# Substitutions in a nanobody against an archaeal methionine–tRNA ligase

The site on this Nitrososphaeria methionine–tRNA ligase mixed acidic side chains, small hydroxyl groups and exposed hydrophobic residues, mostly on β-strands. A binder had to cover the nonpolar surface without leaving the neighboring carboxylates short of partners. All structures were computed, and every binding outcome was a prediction from a modeled interface rather than a measurement.

Target sequence: MSKEVPFEEFSRLDIRIGKIVDAQQIAGSKKLIKLTIDIGGVMKTSVAGIGDNYKPDQLSSKLVAIVTNLKPRKVFGIESEVMILAALDGPNVSILQPDKQVSAGSKVT

Starting nanobody sequence: DVQLQASGGGSVQAGGSLRLSCVASQNIFEKNATGWYRQVPGSQRERVALIYKDSKLYAGSVEGRFTISRDNAKNSIYLQMNNLKPEDSAVYYCRANPEKVYWGQGTQVTVSS

Here is the predicted structure of the unmutated complex.
Amino acid sequence: MSKEVPFEEFSRLDIRIGKIVDAQQIAGSKKLIKLTIDIGGVMKTSVAGIGDNYKPDQLSSKLVAIVTNLKPRKVFGIESEVMILAALDGPNVSILQPDKQVSAGSKVT
Amino acid sequence: DVQLQASGGGSVQAGGSLRLSCVASQNIFEKNATGWYRQVPGSQRERVALIYKDSKLYAGSVEGRFTISRDNAKNSIYLQMNNLKPEDSAVYYCRANPEKVYWGQGTQVTVSS
Repeated sequence: MSKEVPFEEFSRLDIRIGKIVDAQQIAGSKKLIKLTIDIGGVMKTSVAGIGDNYKPDQLSSKLVAIVTNLKPRKVFGIESEVMILAALDGPNVSILQPDKQVSAGSKVT
Repeated sequence: DVQLQASGGGSVQAGGSLRLSCVASQNIFEKNATGWYRQVPGSQRERVALIYKDSKLYAGSVEGRFTISRDNAKNSIYLQMNNLKPEDSAVYYCRANPEKVYWGQGTQVTVSS
């Protein structure tokens, strides 16, 4: 990579572990899932394009890495407040989870 | 397996009130997201209210009129529906989201003008 990012810029991201407490298919989209995520006592909404690889019922109670401090944006008329992190491998999308059990709200470094 | 039993639906005039109840066969409401969804024929079920620990969420169309609550001693959640409108007519389902999703059988709410 010819462009490096200073640690200070990386450290501006607030990355945490969230717990998916509810997931809903978004009407009119096969790929978009509306997630309600516990980030340590506060619930936030994320709209994520993971529907080709996950059904809403499969996501209940899963832990996932999230970025909490991006500017919210509307996706299909829904305000997406946090972004889940996922690995992309061609058509495969896999949400990032902690290897060991940790609490919702745990910091990621 | 967990069983959810929803009740309290019925017919009411616009402006009226109803209280829905959902009883679980096991203690699953205390630590898990639970809520009420509603469905009009031909549409998907849509979330009306969710309770998780001390937090509650409501659909914008019902905020200020509906209140979700939980009684852990009775393994029950409730939906108090005030100032009902014809648009609130639907089958109401309770849902619990532990490691898998459980649904109640539904209870019909009909609001006439």

Numbering was sequential along each chain, with no antibody scheme. Initially, binder Arg47 paired with target Asp22, binder Lys53 with target Asp38, and binder Arg95 with target Asp22 and Asp57. This design served as the first working design, and all substitutions were in the binder.

(1) The binder bearing tyrosine 52 to glycine, asparagine 97 to phenylalanine and glutamate 99 to isoleucine was predicted to underperform the working design by far. No reliable pose emerged. Glycine removed a ring that had rested on target Val21, Asp38 and Met43 and hydrogen-bonded to Asp38, while phenylalanine could not reproduce asparagine's hydrogen bonds to target Asp22 and the Val21 backbone.

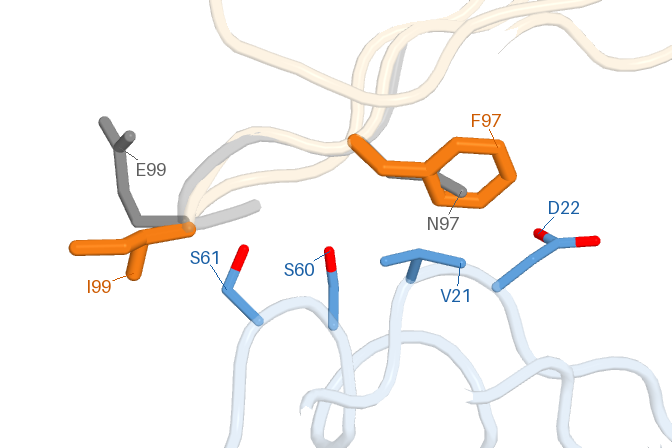
Asparagine 97 to phenylalanine and glutamate 99 to isoleucine, overlaid on the earlier pose near target Val21, Asp22 and Ser61, with old side chains gray, new ones orange and target residues blue. These views use one predicted model apiece and draw its polar contacts as dashes; the text follows the consensus of the predictions, so the two can differ.

(2) If tested, arginine 95 to histidine, glutamate 99 to serine and valine 101 to threonine together were expected to fall far behind. The pose was uncertain. Histidine, shorter and mostly neutral, was probably a poor replacement for an arginine spanning target Asp22 and Asp57.

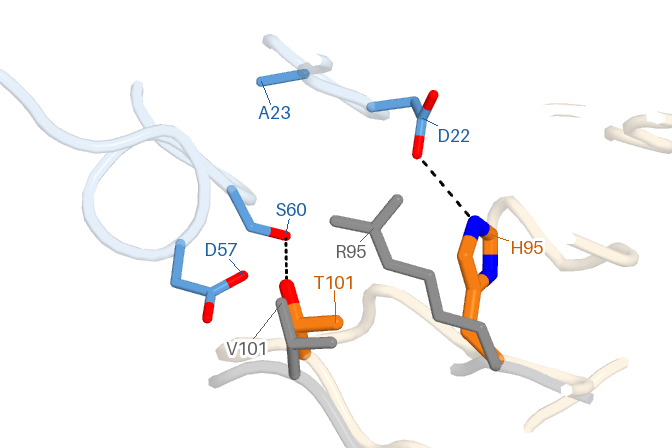
Arginine 95 to histidine and valine 101 to threonine, near target Asp22 and Asp57.

(3) With leucine 50 to arginine, tyrosine 52 to valine and valine 101 to asparagine, predicted affinity came out far behind. No dependable complex was modeled. Valine lacked tyrosine's reach and hydroxyl, and polar groups replaced the nonpolar side chains lying against target Asp22 and Asp57.

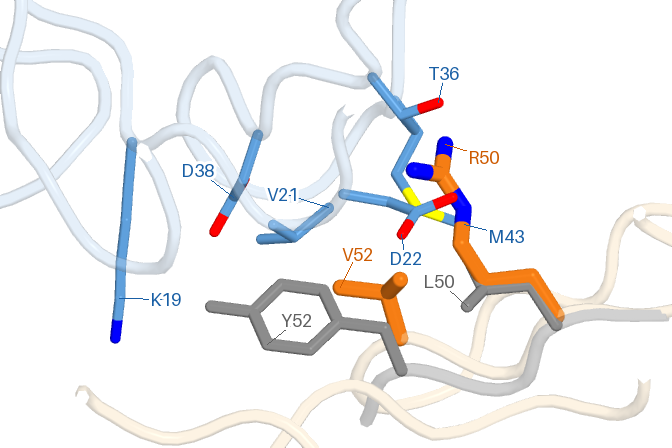
Tyrosine 52 to valine and leucine 50 to arginine, overlaid on the earlier pose near target Val21, Asp22 and Asp38.

(4) The binder bearing asparagine 97 to arginine and proline 98 to isoleucine greatly underperformed in prediction. Its placement was unresolved. Arginine may have been too long for asparagine's niche beside target Val21 and Asp22, despite its complementary charge.

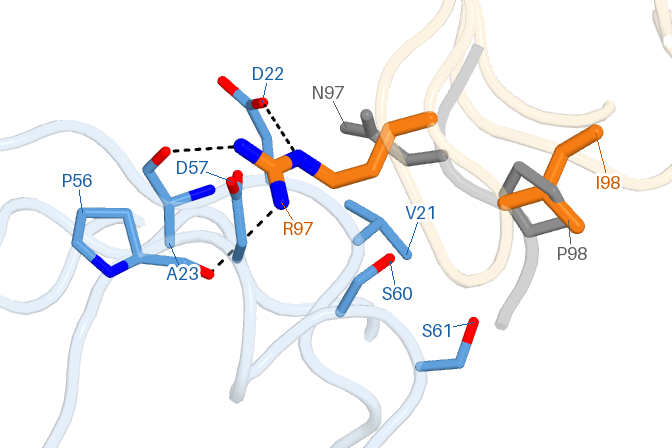
Asparagine 97 to arginine and proline 98 to isoleucine, near target Val21, Asp22 and Ser61.

(5) A test of leucine 50 to isoleucine, arginine 95 to tyrosine and asparagine 97 to arginine was expected to place the variant far behind. The model found no convincing pose. Moving the positive charge along CDR3 evidently did not rescue a combination lacking the Arg95 salt bridges.

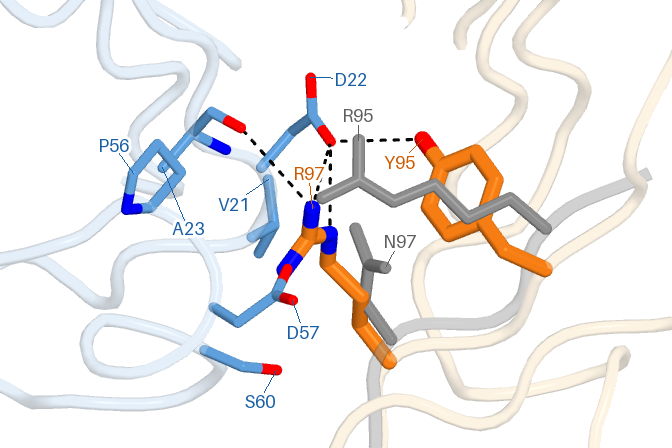
Asparagine 97 to arginine and arginine 95 to tyrosine, near target Asp22 and Asp57.

(6) With serine 55 to phenylalanine and proline 98 to valine, predicted affinity came out ahead, and both substitutions were carried forward. Serine had only grazed target Gly41 and Met43, whereas phenylalanine packed against Thr36 and Met43, plausibly burying more nonpolar surface. Val98 gave up proline's backbone hydrogen bond to target Ser61. Binder Arg95 gained a hydrogen bond to target Ser60, while binder Tyr37 and Arg47 lost theirs to target Asp22 and Thr36, respectively.

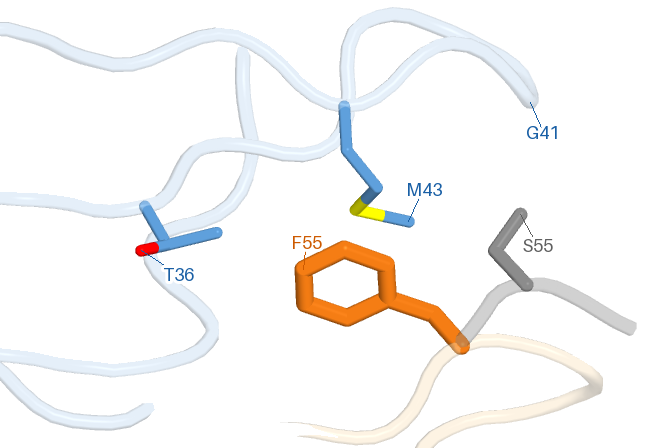
Serine 55 to phenylalanine, near target Thr36, Gly41 and Met43.

(7) The binder bearing leucine 50 to methionine, tyrosine 52 to arginine and leucine 57 to glutamine was predicted to underperform the working design. The pose shifted: Met50 moved onto target Val21 and Met43, Gln57 made little contact, and Arg52 formed a salt bridge with target Asp38. The framework hydrogen bonds returned, but binder Lys53 and Arg95 lost their salt bridges to target Asp38 and Asp57, suggesting that the new pairing came at a net cost.

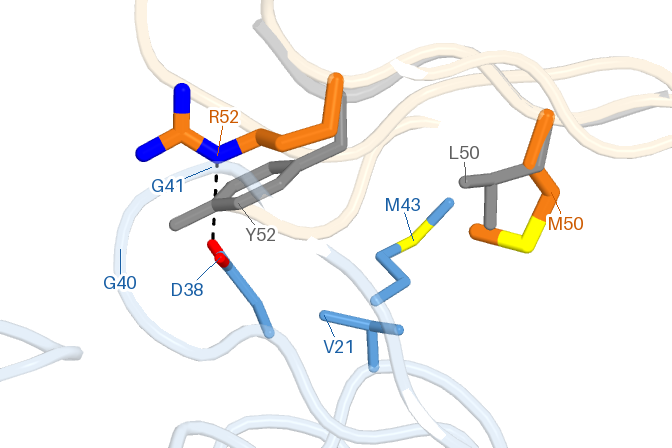
Tyrosine 52 to arginine and leucine 50 to methionine, near target Val21, Asp38 and Met43, with the old binder overlaid on the new pose.

(8) If tested, tyrosine 52 to histidine, phenylalanine 55 to tyrosine and arginine 95 to serine together were expected to trail badly. No trustworthy pose resulted. Both CDR2 positions stayed aromatic but became more polar, and serine could not supply a salt bridge to target Asp57.

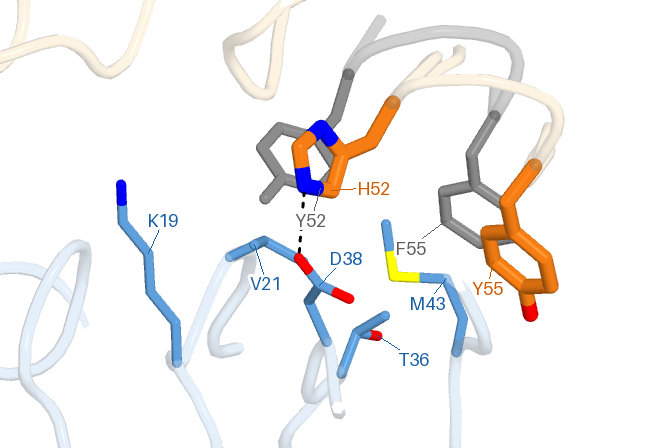
Tyrosine 52 to histidine and phenylalanine 55 to tyrosine, near target Thr36, Asp38 and Met43.

(9) With leucine 50 to phenylalanine, tyrosine 52 to glutamine and leucine 57 to isoleucine, computed affinity came out far behind. The complex was poorly defined. Glutamine could donate a hydrogen bond but offered no ring to cover target Val21 and Met43, and both leucines against target Asp22 had been reshaped.

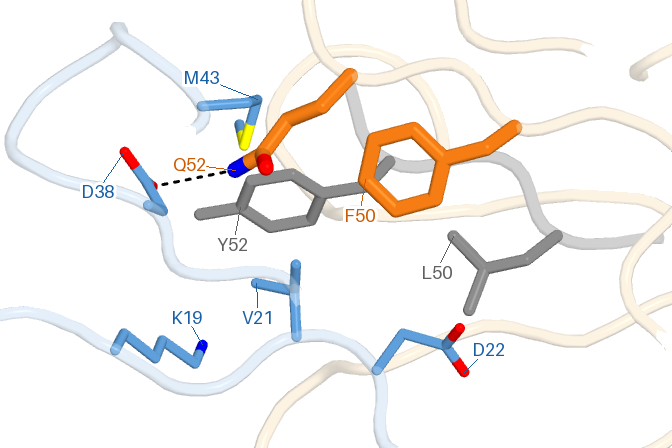
Tyrosine 52 to glutamine and leucine 50 to phenylalanine, near target Val21, Asp22 and Met43.

(10) The binder bearing alanine 33 to tyrosine and arginine 95 to glutamine was predicted to underperform severely. It had no reliable placement. Tyrosine may have crowded target Val21, where alanine had fitted, and glutamine removed the charge facing target Asp57.

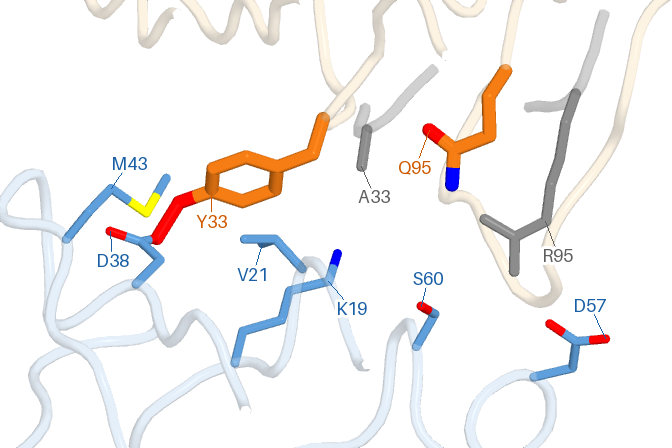
Alanine 33 to tyrosine and arginine 95 to glutamine, near target Val21 and Asp57.

(11) A test of alanine 33 to valine, phenylalanine 55 to methionine and arginine 95 to histidine was expected to put the variant behind. Val33 still touched target Val21, and Met55 lay against target Asp38, Gly41 and Met43 but left Thr36. His95 held no stable contact, making the lost bonds to target Asp57 and Ser60 a likely contributor.

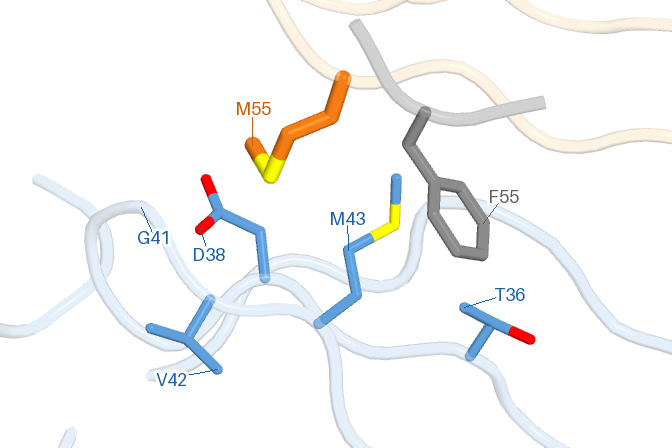
Phenylalanine 55 to methionine, near target Thr36, Asp38 and Met43.

(12) With leucine 50 to arginine, leucine 57 to arginine and asparagine 97 to glutamine, predicted affinity came out far behind. No credible pose was found. Long cations may not have fitted where the leucines met target Asp22, already paired with binder Arg47. Glutamine also lengthened a side chain that by then hydrogen-bonded to target Ser60 and Ser61.

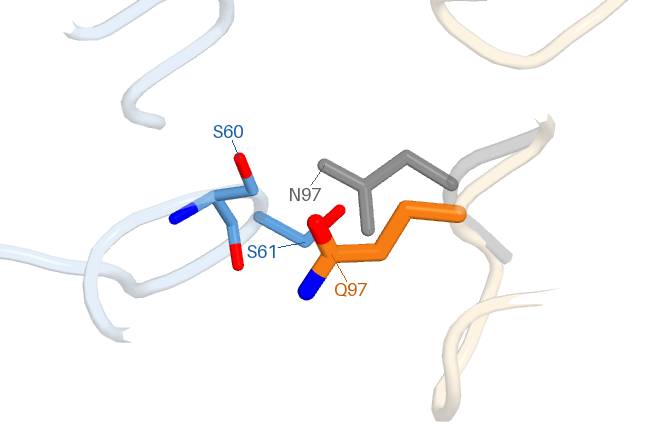
Asparagine 97 to glutamine, overlaid on the earlier pose near target Ser60 and Ser61.

(13) The binder bearing lysine 53 to arginine, leucine 57 to valine and asparagine 97 to leucine underperformed in prediction. Arg53 lost the salt bridge to target Asp38, and the shorter Val57 no longer reached target Asp22. Leu97 packed against target Val21, Ser60 and Ser61 without asparagine's hydrogen bonds.

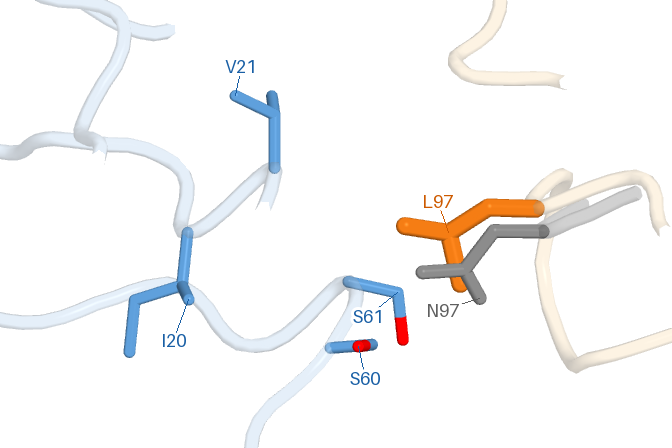
Asparagine 97 to leucine, near target Val21, Ser60 and Ser61.

(14) If tested, leucine 50 to proline with phenylalanine 55 to aspartate was expected to finish far behind. The pose was indeterminate. Proline may have distorted the binder's strand, while aspartate replaced the ring on target Thr36 and Met43 with negative charge near an acidic surface.

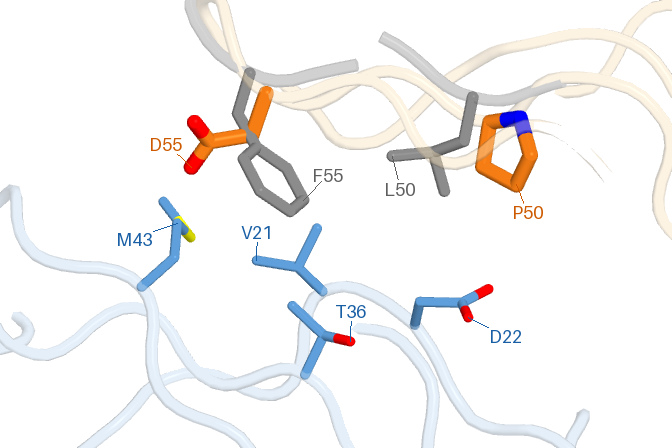
Phenylalanine 55 to aspartate and leucine 50 to proline, overlaid on the earlier pose near target Asp22, Thr36 and Met43.

(15) With lysine 53 to arginine and glutamate 99 to aspartate, predicted affinity came out about even, and the working design was kept. Arg53 only brushed target Asp38, and neither residue at position 99 made steady contact. The lysine salt bridge therefore appeared dispensable, which pointed to positions 57 or 97 for the decline in variant 13.

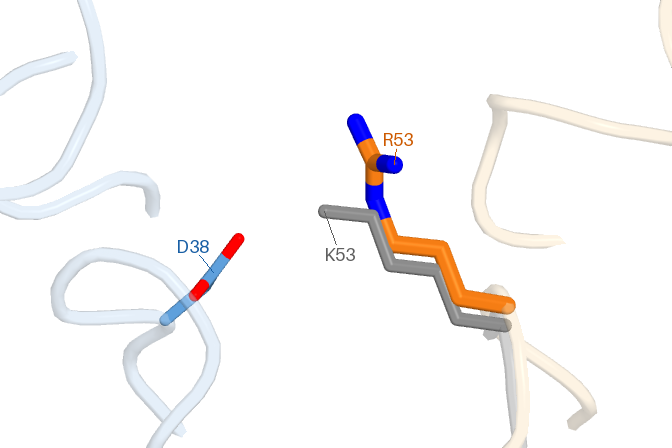
Lysine 53 to arginine, near target Asp38.

(16) The binder bearing alanine 33 to proline, lysine 56 to threonine and asparagine 97 to alanine was predicted to outperform the working design, and replaced it. Pro33 kept the contact with target Val21, and position 56 stayed clear of the target. Ala97 lacked asparagine's amide but sat against target Ser60 and bonded to Ser61 through its backbone. A closer fit or a stiffer CDR1 may have helped, though the contacts did not clearly explain the gain.

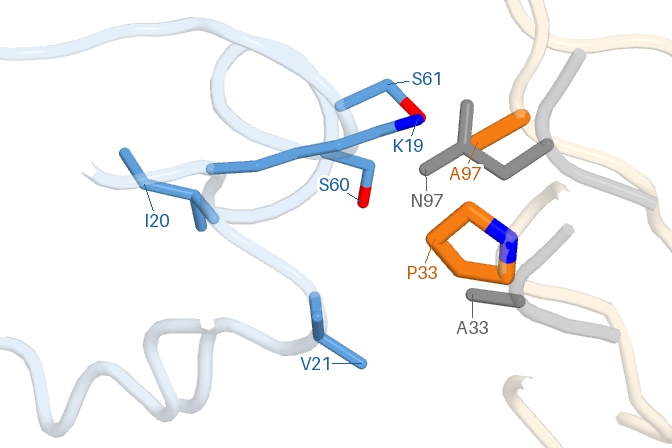
Asparagine 97 to alanine and alanine 33 to proline, near target Val21, Ser60 and Ser61.

(17) A test of threonine 34 to alanine, phenylalanine 55 to leucine and alanine 97 to aspartate was expected to leave the variant behind. Position 34 remained out of contact, and Asp97 added a hydrogen bond to target Ser60. However, Leu55 reached only target Met43, and binder Leu50 lost contact with target Val21. Reduced packing and the cost of desolvating a carboxylate may have outweighed the new bond.

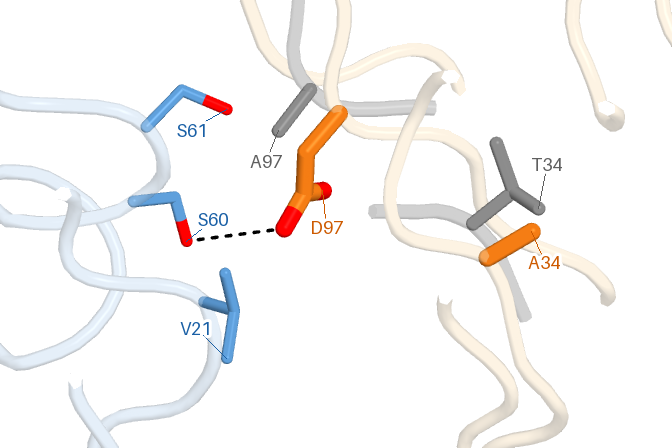
Alanine 97 to aspartate and threonine 34 to alanine, near target Val21, Ser60 and Ser61.

(18) With arginine 95 to lysine and valine 101 to lysine, predicted affinity came out behind. Lys101 gained packing and a hydrogen bond to the backbone of target Asp57, but Lys95 barely reached Asp57 and Ser60. Charge alone apparently could not replace the longer, multidentate guanidinium side chain.

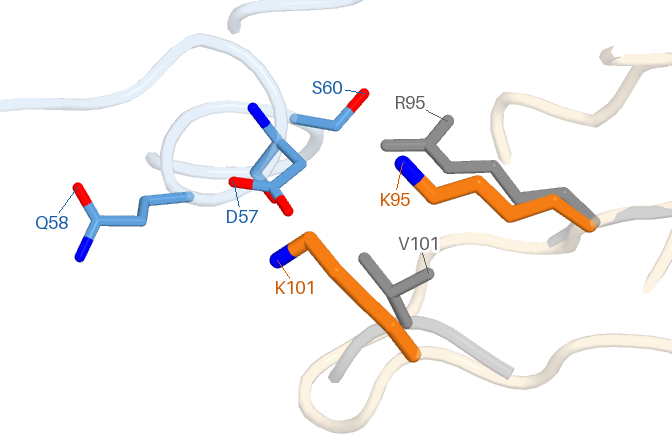
Valine 101 to lysine and arginine 95 to lysine, near target Asp57 and Ser60.

The best design overall was variant 16, carrying Pro33, Phe55, Thr56, Ala97 and Val98. It was predicted to bind far better than the starting nanobody, with moderate confidence in the modeled interface.

Final sequence: DVQLQASGGGSVQAGGSLRLSCVASQNIFEKNPTGWYRQVPGSQRERVALIYKDFTLYAGSVEGRFTISRDNAKNSIYLQMNNLKPEDSAVYYCRAAVEKVYWGQGTQVTVSS

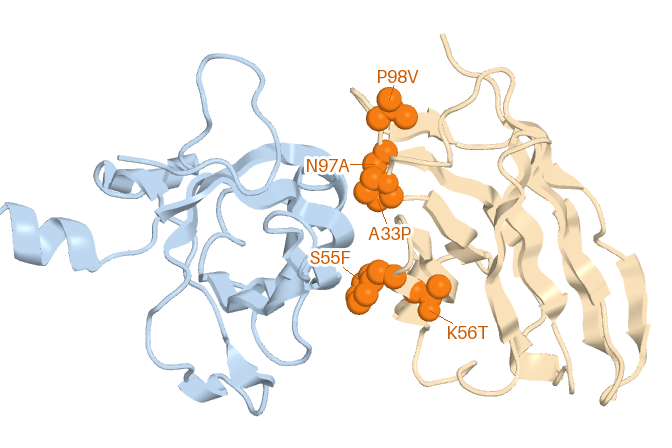
The whole final complex, with the target pale blue, the binder pale orange and side chains differing from the start as orange spheres.

The predictions favored aromatic cover for the target's nonpolar patch, with binder Tyr52 on Val21 and Met43, its hydroxyl available to Asp38, and binder Phe55 on Thr36 and Met43. At the target's other carboxylates, they favored binder Arg95 against Asp57 and Ser60, and binder Arg47, which was never varied, against Asp22, alongside Leu50 and Leu57. Compact residues suited binder position 33 by target Val21 and position 97 by target Ser60 and Ser61, while position 53 tolerated arginine. The predictions disfavored replacing Tyr52, Arg95 or either leucine, adding bulk or charge at position 97, and trading packing for extra charges. Because substitutions always came in groups, these preferences remained inferences from recurring patterns.